User: The target is a DUF3630 family protein, or possibly one domain of it: MEIEGRKYTLVVTSANDFDTLSLECTLDNELIIEAELVSYKEKQAKIHFHKSGLSLKVVEAFINEVNKELIHGGQKNS

The starting binder is a nanobody of 113 residues: DVQLVESGGGLVQPGGSLRLSCAASESTVSDYAIAWYRQGPGEQRELVAVIFYSDLLLYADSVKGRFTISRDNAKNMVYLLMSNLRPEDTAVYYCNRLYETPWGQGTQVTVSS

Where do they meet?

Advisor: All structures and binding effects here are computed predictions, and none is measured. Numbering runs sequentially along each chain, without an antibody scheme.

The binder's CDR2 and nearby framework cover a largely hydrophobic patch formed by the target's strand residues L10, V11, V12 and L21 and loop residue F18. CDR2 also reaches helix residues K68 and E69. CDR1 meets the target's loop at H72, while CDR3 lies against its L21, Y40 and Q75.

User: Call the best design so far the template, and compare each trial with it. What does A33P/R97Y do to the starting binder?

Advisor: The modelled interface deteriorates sharply. A33 in CDR1 makes a backbone hydrogen bond with the target's H72, while R97 in CDR3 has no stable partner. The variant has no reliable placement on the target, and this trial alone cannot apportion the blame.

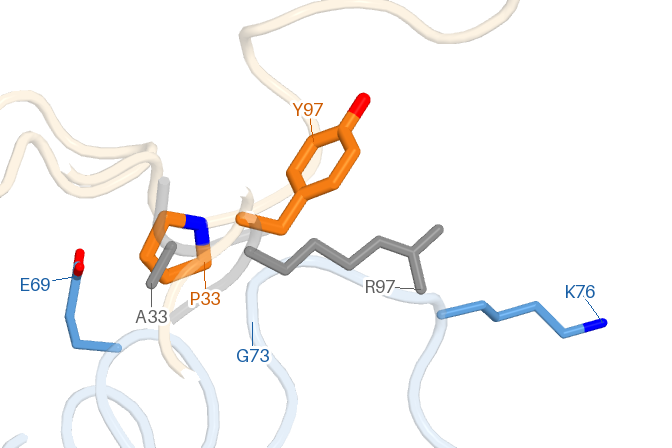
A33P/R97Y near the target's E69, G73 and K76, with old side chains gray, new ones orange and target residues blue. Only one of the repeated predictions is pictured each time, with dashes for its possible hydrogen bonds; the description keeps to bonds found in a majority of the models.

User: What about Y53F/L98F?

Advisor: Again the modelled interface deteriorates greatly. Y53 in CDR2 rests against the target's K68 and H72 and bonds to E69 through its backbone, and L98 in CDR3 leans on the target's Y40. Losing a hydroxyl or adding a bulky ring could be responsible, but no dependable pose emerges to tell us which.

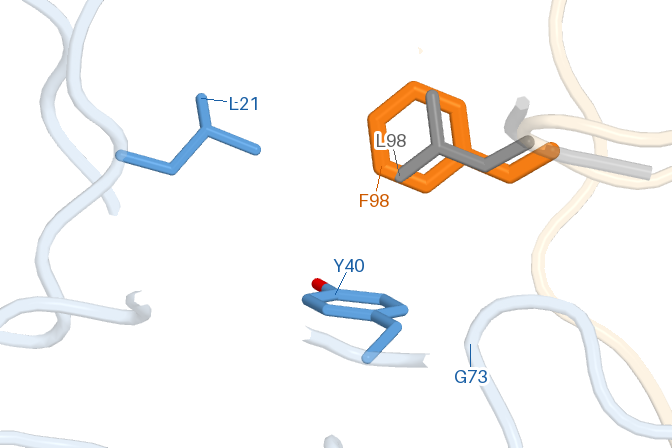
L98F with the target's L21, Y40 and G73.

User: And R97Y by itself?

Advisor: The modelled interface deteriorates, though less than with A33P alongside it. The mutation trades a positive charge for an aromatic ring and leaves the binding pose uncertain. Since R97 has no lasting contact to lose, the contacts do not explain this.

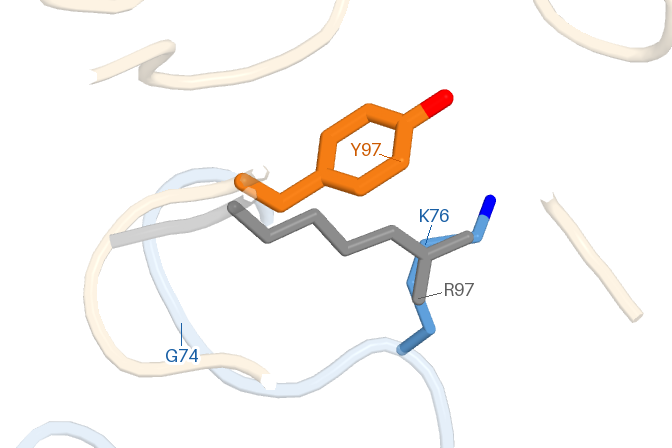
R97Y beside the target's G74 and K76.

User: How does Y32F/Y99R fare?

Advisor: There is a large deterioration in the modelled interface. Y32 in CDR1 only grazes the target's H72, whereas Y99 in CDR3 sits against L21 and Y40. Arginine may suit those hydrophobic neighbours poorly, but the pose is unresolved and neither mutation is tested alone.

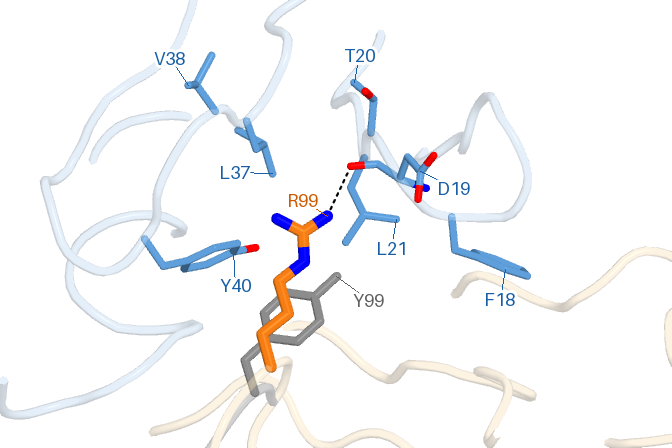
Y99R among the target's F18, L21, L37 and Y40.

User: What happens with L56Q/R97Y?

Advisor: The modelled interface improves, and the pair enters the template. L56 in CDR2 lies against the target's L10, V11 and V12. Glutamine keeps the contact with V11 and V12 and adds hydrogen bonds to the backbone of L10 and V12. Y97 just brushes the target's G74. Elsewhere in CDR3, E100 gains packing and a hydrogen bond with the target's Y40, while L98 leaves Y40 and Y99 leaves L21.

This variant differs from R97Y alone only by L56Q, so glutamine makes the difference when Y97 is present. Its amide probably satisfies exposed backbone groups on the strand, which leucine cannot do.

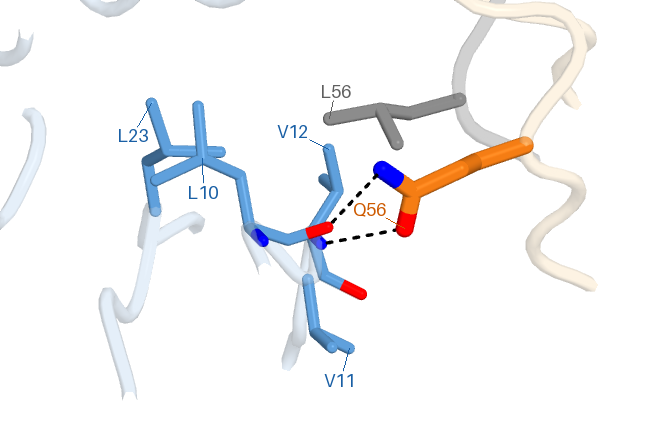
L56Q alongside the target's L10, V11 and V12.

User: On that template, what does L58G do?

Advisor: It makes the modelled interface deteriorate severely, with no settled pose. L58 in CDR2 presses on the target's F18. Glycine removes that hydrophobic side chain and loosens the backbone, and either effect could matter.

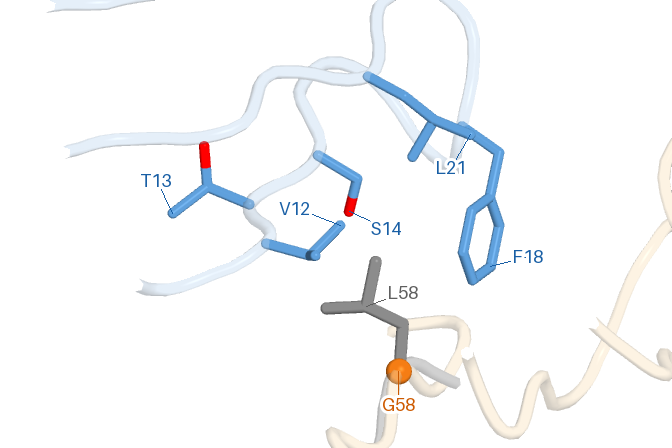
L58G near the target's V12, F18 and L21.

User: Next is F52I, also in CDR2.

Advisor: The modelled interface deteriorates by a wide margin. F52 lies on the target's V12 and L21, and the isoleucine variant cannot be placed with confidence. Isoleucine is hydrophobic too, so the reach and flat shape of the ring probably count.

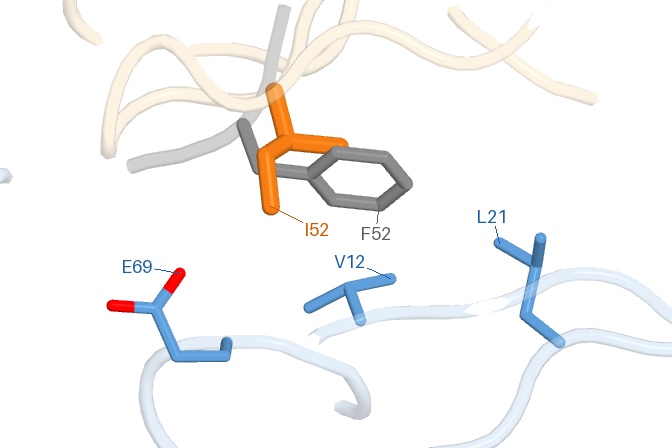
F52I with the target's V12, L21 and E69.

User: And F52Y?

Advisor: Here too the modelled interface deteriorates heavily, and the pose is undetermined. Tyrosine keeps the ring but adds a hydroxyl, which may lack room or a polar partner near the target's V12 and L21. Together, the two trials suggest a close fit for phenylalanine.

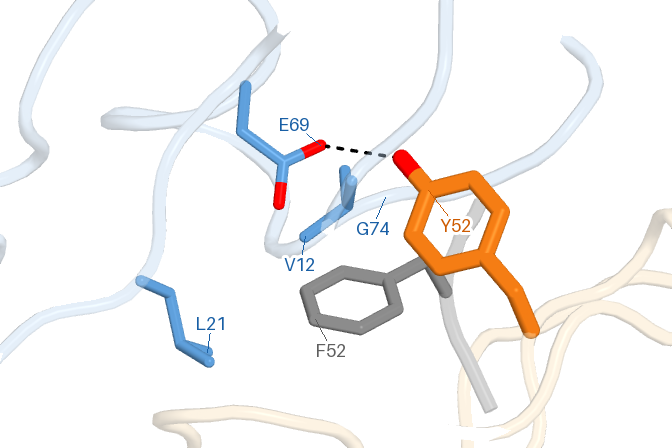
F52Y amid the target's V12, L21, E69 and G74.

User: What comes of Q56K?

Advisor: A steep deterioration of the modelled interface, with no trustworthy pose. Glutamine can both donate and accept hydrogen bonds at the backbone of the target's L10 and V12. Lysine only donates, and brings a charge next to hydrophobic residues. Length and polarity alone seem insufficient here.

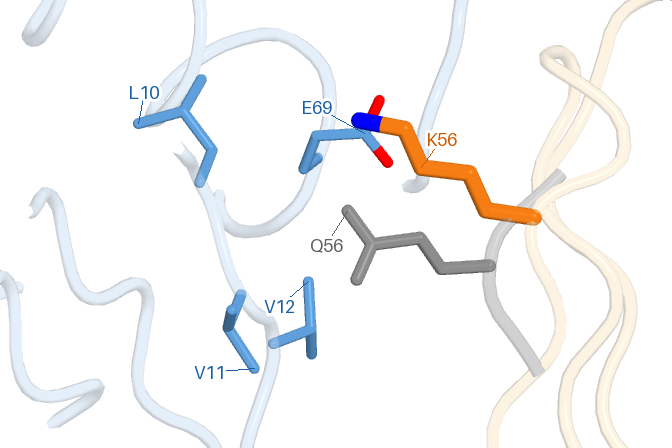
Q56K by the target's L10, V11, V12 and E69.

User: How about S54Y/L58Y?

Advisor: The modelled interface deteriorates greatly. S54 in CDR2 bonds to the target's E69 through both backbone and side chain, and L58 covers F18. Two tyrosines might crowd these spots, but without a credible pose neither can be singled out.

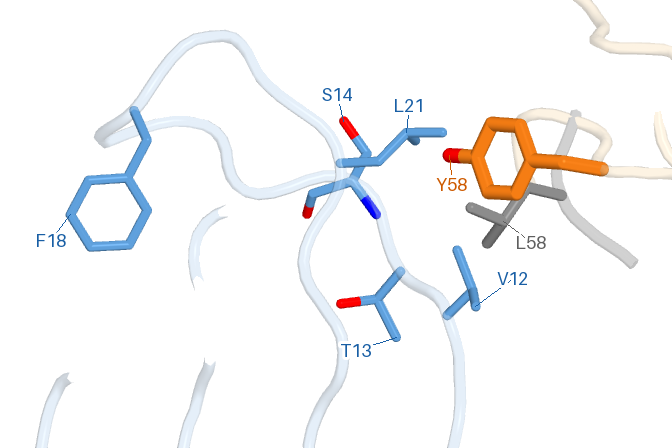
L58Y near the target's V12, S14, F18 and L21.

User: In CDR1, what does T28N/A33D do?

Advisor: The pair makes the modelled interface deteriorate sharply and leaves the binder's placement unclear. T28 has no consistent contact, and A33 now only skims the target's G73. A carboxylate so near that loop could be costly, although T28N may contribute.

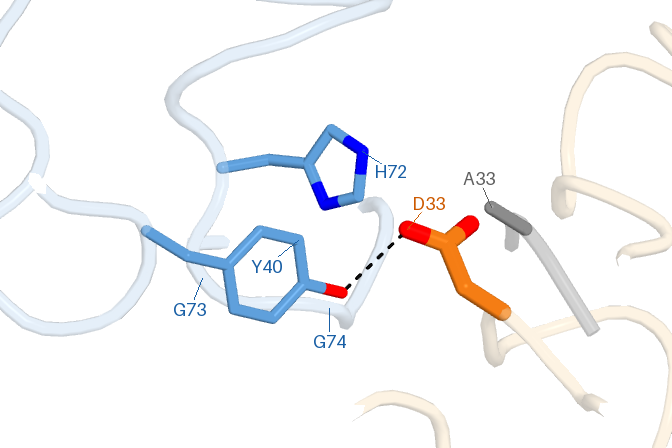
A33D with the target's Y40, H72, G73 and G74.

User: And D31T/S54A?

Advisor: The deterioration of the modelled interface is again large. D31 in CDR1 has no regular partner in this template, while S54A removes the hydroxyl that bonds to the target's E69. That loss is a plausible cause, but the pose is uncertain and the mutations are not separated.

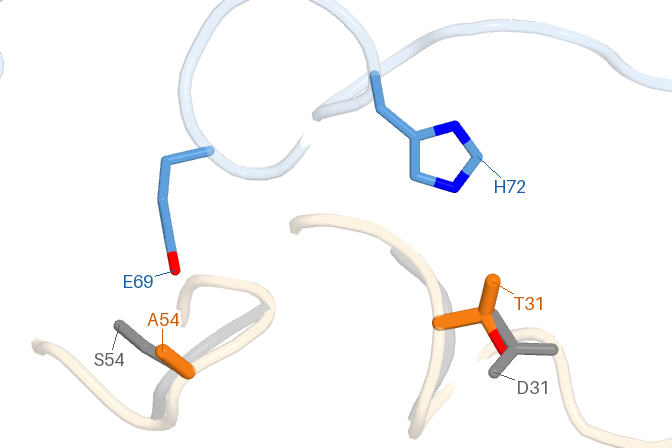
D31T/S54A laid onto the earlier design's pose, with the target's E69 and H72.

User: What about Y59V, in CDR2?

Advisor: The modelled interface deteriorates. Tyrosine and valine both make only glancing contact with the target's F18, and the binder's Y99 even regains L21. These contacts do not account for the result; the tyrosine may support the nanobody's own structure.

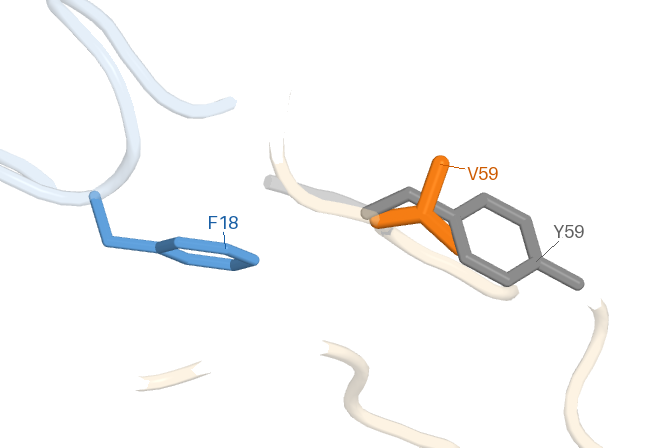
Y59V beside the target's F18.

User: How does Y32S turn out?

Advisor: The modelled interface improves, so S32 joins Q56 and Y97 in the template. Tyrosine lightly touches the target's H72, G73 and Q75, and serine lightly touches G73, G74 and Q75. The clearer change is that the binder's Y97 now packs against G74. A smaller residue at 32 may let the target's glycine-containing loop settle closer.

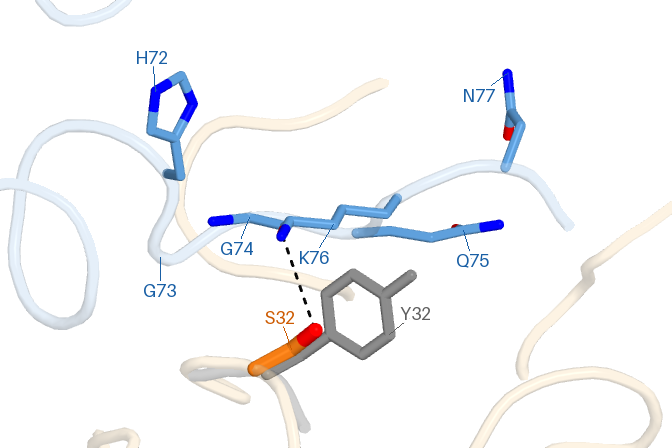
Y32S along the target's loop from H72 to N77.

User: What does S54R/Y99P do from there?

Advisor: The modelled interface deteriorates strongly, and the binder shifts position. R54 keeps the backbone bond to the target's E69 but replaces serine's side-chain bond with packing. Y99 rests on the target's L37 and Y40 in the template, whereas proline meets K43, L70, I71 and H72.

The binder's Y97 and L98 gain contact with G73 and Y40, respectively. However, A33 loses a backbone bond it has formed with G73, and Q56 loses its hold on L10 and V11. Either mutation could drive this rearrangement.

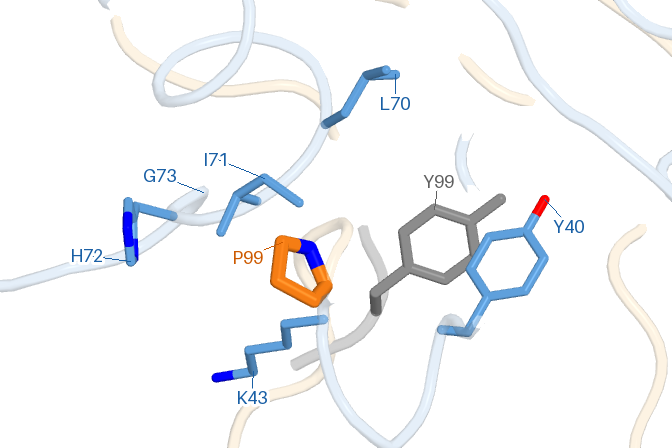
Y99P near the target's Y40, K43, I71 and H72, with the old binder laid onto the new pose.

User: And E26D/Y99I?

Advisor: The modelled interface deteriorates greatly, again with a displaced pose. Position 26 in CDR1 has no steady partner before or after. I99 meets the target's K43 and I71 instead of L37 and Y40. The binder's L98 picks up Y40, but E100 loses it, and A33 loses its bond to G73. All three variants replacing Y99 fare poorly, which suggests its ring helps position CDR3, although each carries a second mutation.

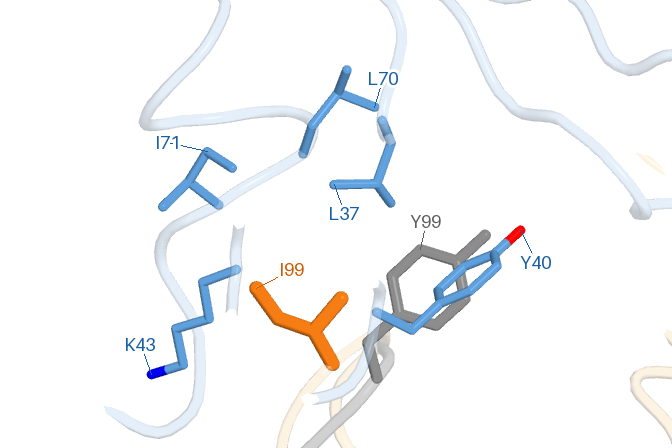
Y99I near the target's L37, Y40, K43 and I71, with the old binder laid onto the new pose.

User: What does A33P do on the current template?

Advisor: The modelled interface improves, and the mutation is kept. Alanine touches the target's G73 and bonds to its backbone; proline gives that up and packs against E69 and H72. The binder's L98 gains a backbone bond to H72, and E100 gains contact with G73 and a salt bridge to K43, while Y53 loses some packing on E69.

Proline's rigid ring may seat CDR1 against the end of the helix. The same mutation is unfavorable in the first trial, without Q56 and S32, so its benefit appears to depend on the surrounding residues.

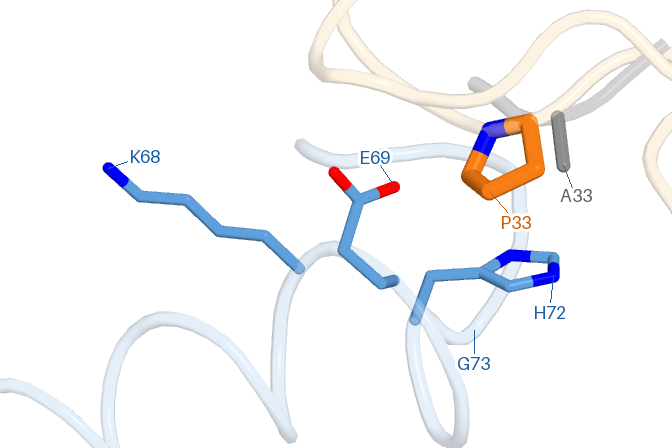
A33P with the target's K68, E69, H72 and G73.

User: Which design is best overall?

Advisor: It is Y32S/A33P/L56Q/R97Y, whose modelled interface is confidently placed and greatly improved over the start: DVQLVESGGGLVQPGGSLRLSCAASESTVSDSPIAWYRQGPGEQRELVAVIFYSDQLLYADSVKGRFTISRDNAKNMVYLLMSNLRPEDTAVYYCNYLYETPWGQGTQVTVSS

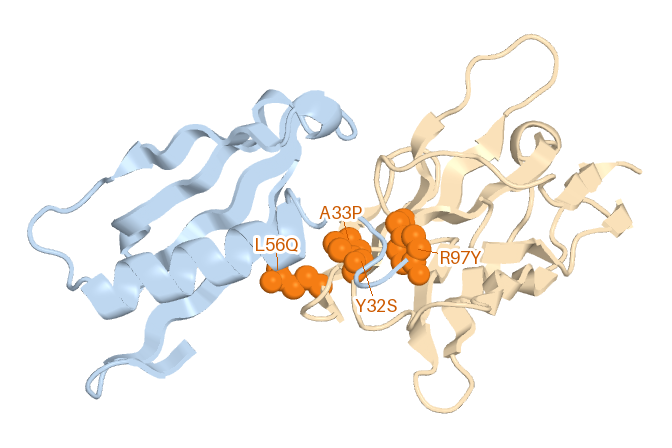
The whole final complex, with the target pale blue, the binder pale orange and the side chains that differ from the start as orange spheres.

User: What does this target want from a binder?

Advisor: The predictions favor hydrophobic cover with well-placed hydrogen bonds around it. The binder's F52 lies on the target's V12 and L21, while L47, V50 and L58 cover F18. Glutamine at 56 supplies an amide for the backbone of L10 and V12. Y53 and a small, hydroxyl-bearing S54 hold the helix at K68 and E69.

Along the target's H72 to G74, the predictions favor compact S32 and P33, accompanied by Y97 and the backbone of L98, though P33 and Y97 are favorable only in combination with other mutations. Aromatic Y99 meets the target's L37 and Y40, and acidic E100 bonds to Y40 and K43.

They argue against isoleucine or tyrosine at 52, lysine at 56, glycine at 58 and valine at 59. Replacing S54 or Y99, or putting aspartate at 33, also looks unfavorable, although that evidence comes only from paired mutations.